# A minibinder against SETD9, mutation by mutation

A phenylalanine on a helix of human SET domain-containing protein 9 (SETD9) is the landmark of this site, with side chains from an 85-residue minibinder gathered around its ring.

Target sequence: MPGRLLRGLWQRWRRYKYRFVPWIALNLSHNPRTLRYVPEESKDKVISDEDVLGTLLKVFQALFLNDFNKQSEILSMLPESVKSKYQDLLAVEHQGVKLLENRHQQQSTFKPEEILYKTLGFSVAQATSSLISAGKGVFVTKGLVPKGAVVSMYPGTVYQKYEPIFFQSIGNPFIFRCLDGVLIDGNDKGISKVVYRSCNGRDRLGPLKMSDSTWLTSEIHNPLAVGQYVNNCSNDRAANVCYQEFDVPAVFPIELKQYLPNIAYSYDKQSPLRCVVLVALRDINQGEELFSNYYTIVS

Starting binder: KVRITIEGSGVDLKAKLKIKQIIDRAIQIADSLGGEVVIESRYSGLTFTVKITVEGLSEEDAERFAEQIRKIAEQLGVKVEVTIE

Predicted complex (target, then binder):
């Protein structure tokens, strides 16, 4: 059986080599060398994975309940273990006209960014950057962001370290490279946009989406999903956020997956979905633009 | 619906750049016509296959789209298979 071991090593090498060749060659041929780099000493974890998960669940739960009328139809298609979490809310809804009026009024009046503010005490949005020629940036539009808060998410299609990312990588400045070589394509245009929507359609469970595709549109449902527009720090603009990697745990509530702005390129149940959050390095005041410590080496 | 199929070698960088131009142009034209685009790609060994499906076009627009893609592919020297259903 010595051939099985050699065959296994060769298959891993084949997957590994194709990850680097097309990405490096295509990027080098179009631009000065632009390798995005975060030093390992910068730590990819400022806060615990438990704190990240808790924040995401809190926000996603609030977004889900804000639109509960539409969610009750989705809930009817899910296992009893999921539906039982919401049975008390459905029972309360049936018992009172005053409760129905309040619930209807709340559902019709709150935008996702207002839900973010009510939940975390701050809101963010993309707008024209304060940097000349940088295009878009991300700003704190309301409230105060405390140090250590999850302030944004890096959206996009997630590629495992051995998966080919050919056409999407050509001339694409929105490729985020995780420390272990996982890639996230945060480009909301062209091939990248179509690939994400194709993966979202593939993984859809009836009317329930297994990821958020609205970050590709002008009306986003997850207001955290603007992280691809956070600009790099510079000599004149110190970083106030950092990137932190997070693997979505298997126990993540299925009814809340519709707000995850990430989707795996290939259907692989053996690997957890990688997400990247942006975490505040200090208190960030209303009106400030976010700047990351994600460095680009230009040669 | 219009279906574009492109096959190629995973190690031929020049061919991949030309194929990307076709994909980008197809997406751009489909968007201008109001078509909905789905892309599927498979990688097997050293070869790949890209399938682009565009739905929601009138018969006239689908024929125009298919002809534009065939012309672009011919100009770039890339073999494509374009079918209309």
């Amino acid at each position: 059986m010595p051939g099985r071991l050699l065959r296994g090593l060769w298959q891993r090498w084949r997957r590994y080599k194709y990850r680097f060749v097309p990405w490096i060659a295509l990027n080098l041929s179009h631009n000065p060398r632009t390798l995005r780099y975060v030093p390992e000493e910068s730590k990819d974890k400022v806060i615990s994975d438990e704190d990240v998960l808790g924040t995401l669940l809190k926000v996603f739960q609030a977004l889900f309940l804000n639109d509960f009328n539409k969610q009750s139809e989705i809930l009817s298609m899910l296992p009893e273990s999921v539906k039982s979490k919401y049975q008390d809310l459905l029972a309360v809804e049936h018992q009172g006209v005053k409760l129905l009026e309040n619930r209807h009024q709340q559902q019709s009046t709150f935008k996702p960014e207002e839900i973010l503010y009510k939940t975390l005490g701050f809101s963010v949005a993309q707008a024209t950057s304060s940097l000349i020629s940088a295009g878009k940036g991300v700003f704190v539009t309301k409230g105060l962001v405390p140090k250590g808060a999850v302030v944004s998410m890096y959206p996009g299609t997630v590629y495992q370290k051995y998966e080919p990312i050919f056409f999407q990588s050509i001339g694409n400045p929105f490729i985020f490279r995780c420390l272990d070589g996982v890639l996230i394509d945060g480009n909301d245009k062209g091939i990248s946009k179509v690939v994400y929507r194709s993966c979202n359609g593939r993984d859809r469970l009836g009317p329930l989406k297994m990821s958020d595709s609205t970050w590709l549109t002008s009306e986003i449902h997850n207001p955290l999903a603007v992280g691809q527009y956070v600009n790099n720090c510079s000599n004149d603009r110190a970083a106030n956020v950092c990137y932190q990697e997070f693997d979505v745990p298997a126990v993540f509530p299925i009814e809340l997956k519709q707000y995850l702005p990430n989707i795996a390129y290939s259907y692989d149940k053996q690997s957890p979905l990688r997400c990247v959050v942006l975490v505040a390095l200090r208190d960030i005041n209303q009106g400030e633009e976010l700047f990351s410590n994600y460095y680009t080496i230009v040669s | 619906k219009v279906r574009i199929t492109i096959e190629g070698s995973g190690v031929d960088l020049k061919a991949k750049l030309k194929i990307k131009q076709i994909i980008d142009r197809a997406i751009q034209i489909a968007d201008s016509l109001g078509g909905e685009v789905v892309i599927e790609s498979r990688y097997s060994g050293l070869t790949f296959t890209v399938k682009i499906t565009v739905e929601g076009l009138s018969e006239e627009d689908a024929e125009r789209f298919a002809e534009q893609i065939r012309k672009i592919a011919e100009q770039l020297g890339v073999k494509v298979e374009v079918t209309i259903e």

That phenylalanine is target F167. In the starting complex it meets binder K16, I19, K20 and I23 from the first helix, and F48 and V50 from the third strand. The binder helix continues across target I191 and V194, while the second strand hydrogen-bonds to target S198 and Y265.

All structures and effects here are computed, and none has been confirmed by experiment. Each step mutates the parent sequence, meaning the best binder so far.

1. Here D24->W lowers predicted binding. Binder D24, on the first helix, rests against target I191. With tryptophan there, the binder cannot be placed reliably, so there are no new contacts to read. The indole may simply be too large for the space, and the parent sequence keeps its aspartate.

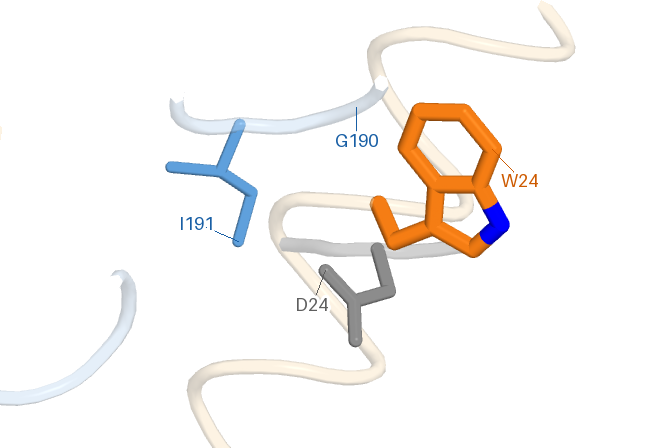
D24->W beside target G190 and I191, with the old side chain in gray, the new one in orange and target residues in blue. Here and below, any dashes link polar atoms that lie close in one sampled model; only those that persist from model to model count as bonds in the text.

2. For S41->L, binding is expected to rise sharply. On the binder's second strand, serine hydrogen-bonds to target Y265. Leucine holds Y265 through a backbone hydrogen bond and also leans against target Q168. The binder shifts, and its I39 reaches target V195. A larger nonpolar side chain plausibly seats the strand better on this largely hydrophobic surface. L41 is carried forward.

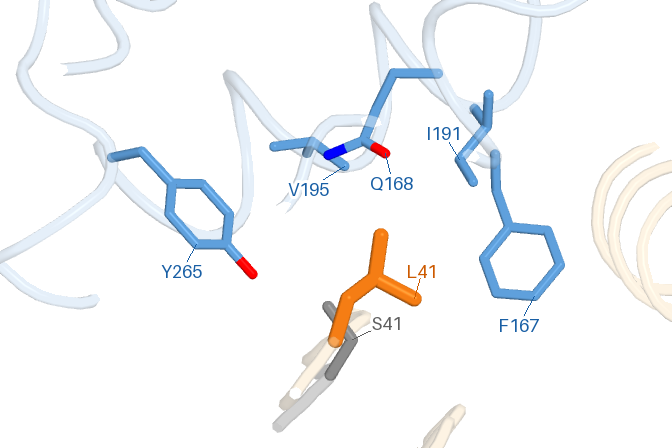
S41->L with target F167, Q168, I191, V195 and Y265.

3. Consider K20->V/D31->Q. Relative to the parent sequence, predicted affinity is much lower. Binder K20, which now lies against target I170, gives way to a valine touching F167 instead. Farther along the helix, D31 has no stable partner, and glutamine only grazes target V194. Binder L13 also moves from target L26 to N27 and H30. Valine's short reach and poor helix propensity may contribute, but the two mutations cannot be separated. Both are dropped.

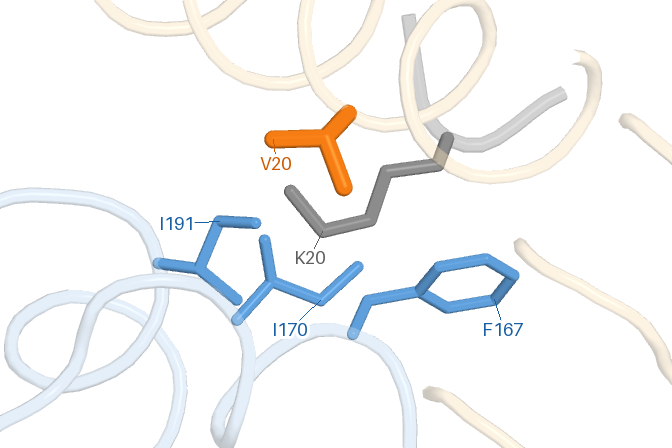
K20->V with target F167, I170 and I191.

4. Predicted affinity for the D31->K/I39->L variant stays about the same. On the second strand, leucine retains target V194, V195 and the backbone hydrogen bond to S198, but loses I191. The new lysine puts a positive charge near target K193, while binder E36 gains a salt bridge to target R197. These small gains and losses may cancel, and the parent sequence stands.

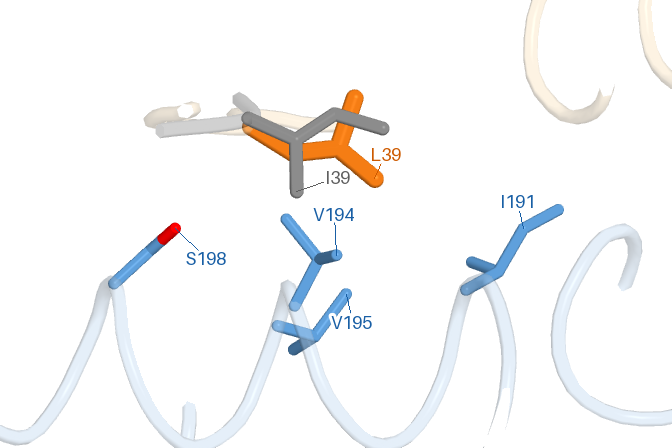
I39->L with target I191, V194, V195 and S198.

5. K16->L/K20->I is predicted to strongly disfavor complex formation. Binder K16 touches target F166, and K20 touches I170. Their replacements spread farther, leucine over target W23, F166, F167 and I170, and isoleucine over F167, I170 and I191. Meanwhile binder I23 loses target F167, and binder I27 loses I191. The added packing may come at the expense of the following helical turns, though neither mutation can be blamed alone. Neither is kept.

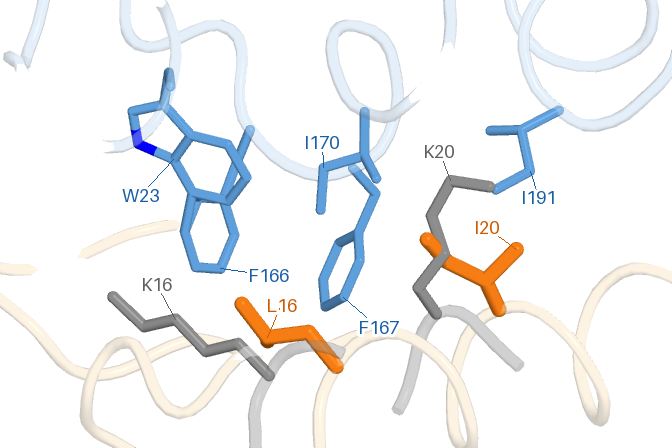
K16->L/K20->I with target W23, F166, F167, I170 and I191.

6. Against the target, the K16->I/D31->E form is predicted to perform slightly better than the parent sequence. Binder residue 16 moves from target F166 to F167, and binder F48 picks up F166. Glutamate, one methylene longer than the unpaired aspartate, forms salt bridges with target K193 and R197. Either the nonpolar contact or the charge pairing could supply the small gain, and both mutations enter the parent sequence.

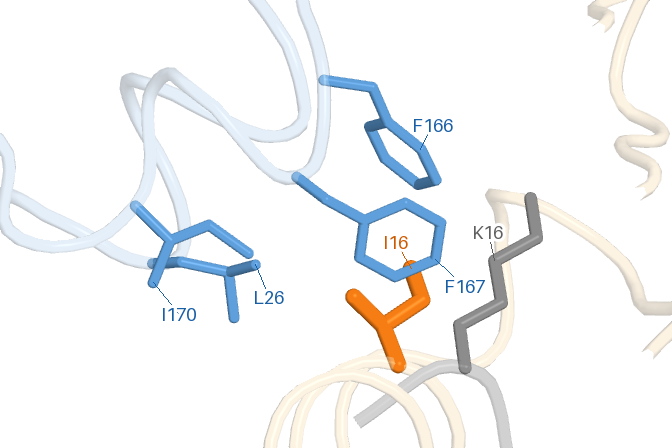
K16->I with target L26, F166, F167 and I170.

7. Here L13->I keeps modelled binding roughly steady. Early in the binder helix, leucine lies against target L26, whereas isoleucine just brushes P22. Elsewhere binder K20 trades target I170 and I191 for F167, and binder E31 loses its bridge to K193, while binder I39 gains I191. The L26 contact appears dispensable, but with nothing gained overall, L13 stays.

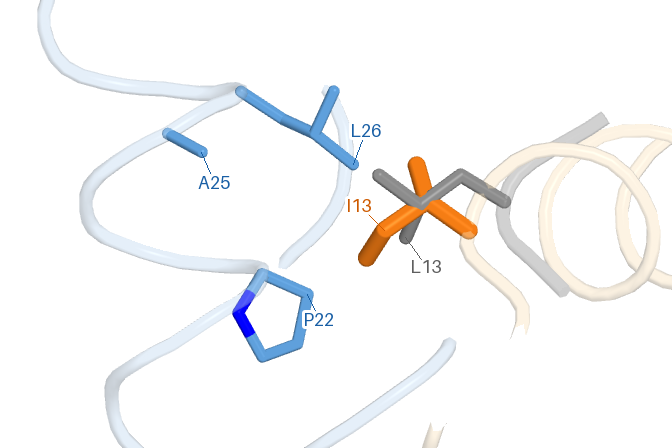
L13->I with target P22, A25 and L26.

8. For K20->H, binding is expected to hold. In the current parent sequence, lysine lies across target I170 and I191. Histidine keeps both and adds F167, while binder F48 loses target F166. The ring seems an adequate substitute for lysine's aliphatic stem, without any advantage, and is not adopted.

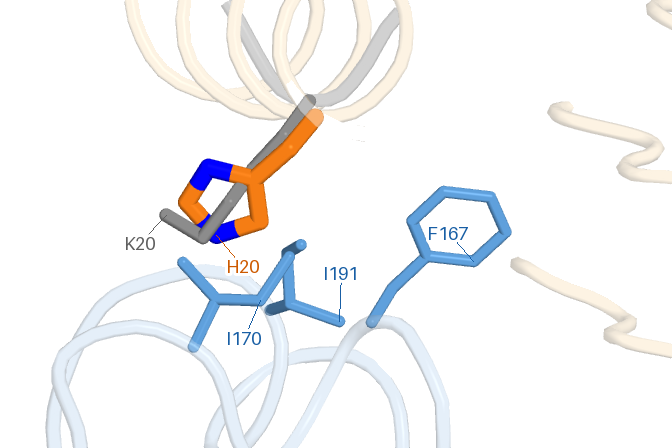
K20->H with target F167, I170 and I191.

9. Consider K20->Y. Computed affinity is neither appreciably raised nor lowered. Tyrosine keeps target I170 and exchanges I191 for F167, as binder I39 takes up I191 and binder L41 reaches F167. As with histidine, an aromatic ring seems to redistribute the packing without improving it. The parent sequence is unchanged.

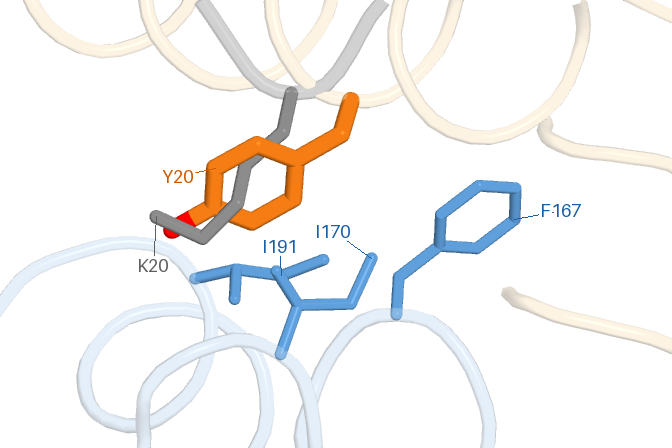
K20->Y with target F167, I170 and I191.

10. Predicted affinity for the E31->D/V37->W variant goes down steeply. In the parent sequence, E31 pairs with target K193 and R197, and V37 on the second strand sits against target V194. The variant yields no trustworthy binding arrangement. Since earlier binders dock with aspartate at 31, suspicion falls on tryptophan crowding a space suited to valine, although that mutation is not tested alone. Both are discarded.

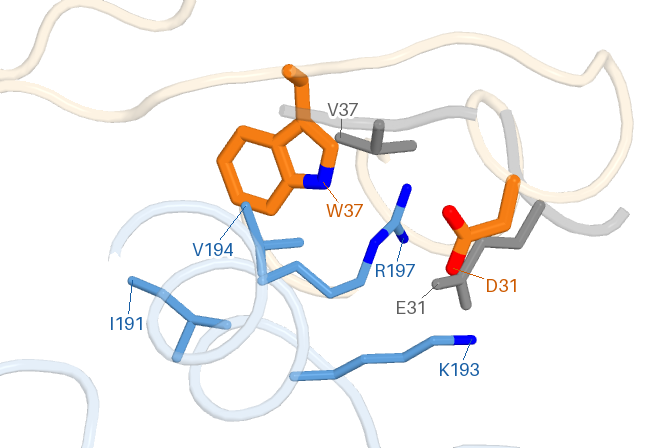
E31->D/V37->W with target I191, K193, V194 and R197.

11. K20->R likely favors complex formation, according to the prediction. Where lysine lies across target I170 and I191, arginine rests against F167 and I170 and hydrogen-bonds to the backbone of both. Binder I39 gains target I191, and binder F48 lets go of F166. Arginine probably suits this spot because its stem covers nonpolar surface while its guanidinium reaches backbone carbonyls. R20 joins the parent sequence.

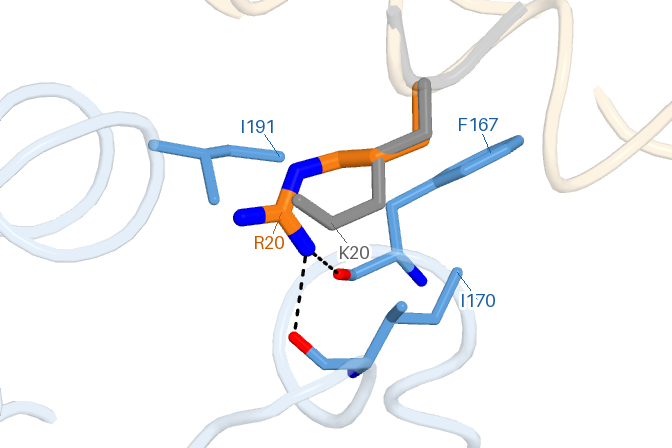
K20->R with target F167, I170 and I191.

12. Against the target, the R20->M/Y43->W form is predicted to perform far worse than the parent sequence. Methionine touches target F167 and I191 but cannot donate arginine's hydrogen bonds. On the second strand, tryptophan keeps target F166 but leaves P164 for Y18, and binder L41 loses its backbone bond to target Y265. Both helix and strand give up polar anchors, so either mutation could be responsible. Neither is retained.

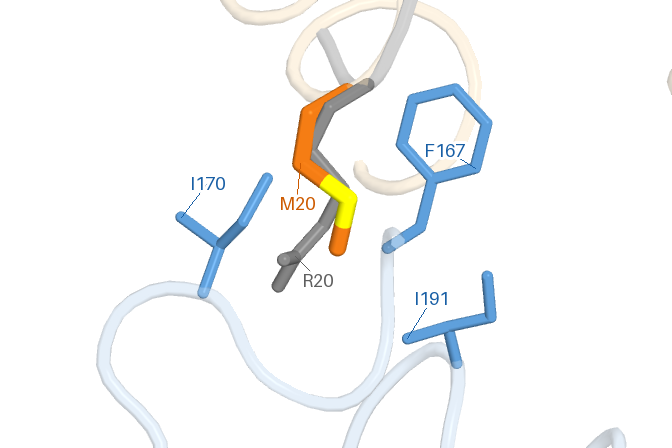
R20->M with target F167, I170 and I191.

13. Here G10->N leaves predicted binding about level. This binder loop glycine only skims target F166, while asparagine hydrogen-bonds to target Y18. The binder repositions, and its Y43 bonds to the backbone of target F166 and F167. However, binder L17 leaves target I170 for L26, and binder E31 loses R197. The new bonds seem to do no more than offset the losses, so G10 stays.

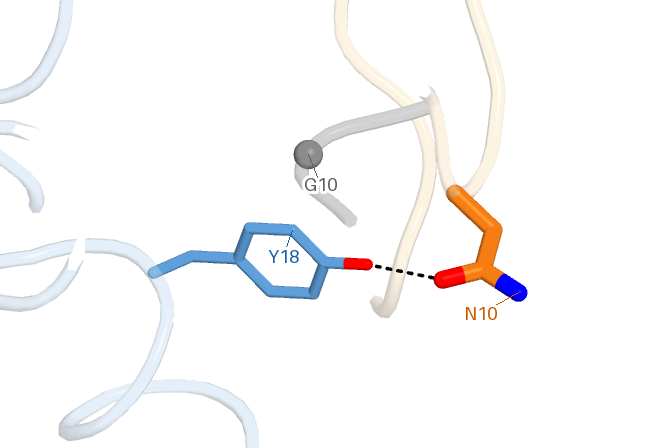
G10->N near target Y18, with the old binder superimposed on the new pose.

14. For R20->Y/I23->M, binding is expected to fall. Tyrosine contacts target I170 and I191 without arginine's backbone hydrogen bonds. One helical turn along, methionine meets target F167 and I191 just as isoleucine does, while binder I39 loses I191 and V195. Tyrosine only matches lysine in step 9, so giving up arginine could explain the decline, though methionine may contribute. Both mutations are set aside.

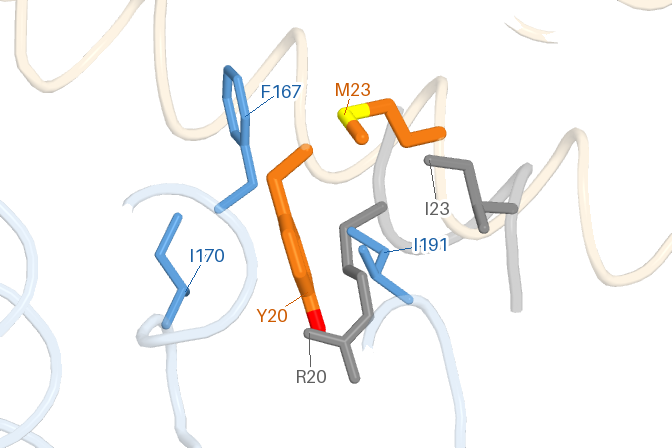
R20->Y/I23->M with target F167, I170 and I191.

The best design overall is the one from step 11, carrying K16->I/K20->R/D31->E/S41->L. Its predicted binding is far better than that of the start, and its interface is modelled with confidence.

Final binder: KVRITIEGSGVDLKAILKIRQIIDRAIQIAESLGGEVVIELRYSGLTFTVKITVEGLSEEDAERFAEQIRKIAEQLGVKVEVTIE

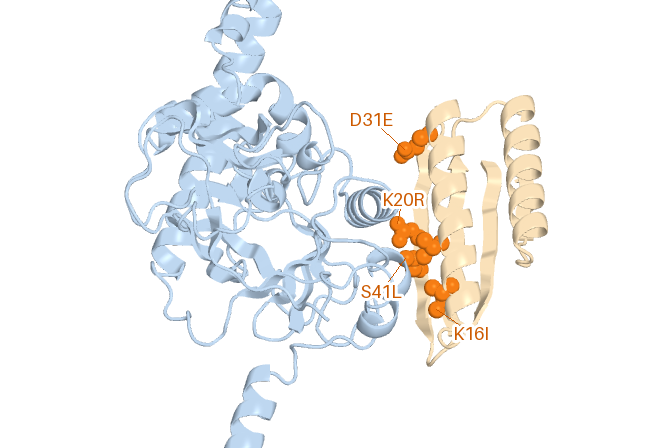
The whole final complex, with the target in pale blue, the binder in pale orange and side chains that differ from the start as orange spheres.

What the predictions favor for SETD9 is a hydrophobic face with a few well-placed polar anchors. Binder I16, I19, I23, L41, F48 and V50 surround target F167. Binder I27, V37 and I39 cover the patch formed by target I191, V194 and V195, and binder Y43 lies against target P164 and F166.

The clearest preferences on the binder are leucine over serine at 41, with a backbone bond to target Y265, and arginine at 20, which both packs and hydrogen-bonds to the target backbone. Lysine, histidine and tyrosine are tolerated at 20 but offer less. Glutamate at 31 complements target R197, although its slight benefit is seen only together with isoleucine at 16.

The predictions argue against tryptophan at binder position 24. With less certainty, because these come from paired mutations, they also disfavor tryptophan at 37 or 43 and valine, isoleucine or methionine at 20. Even on this nonpolar site, extra hydrophobic bulk is best avoided where it costs neighboring residues their packing or hydrogen bonds.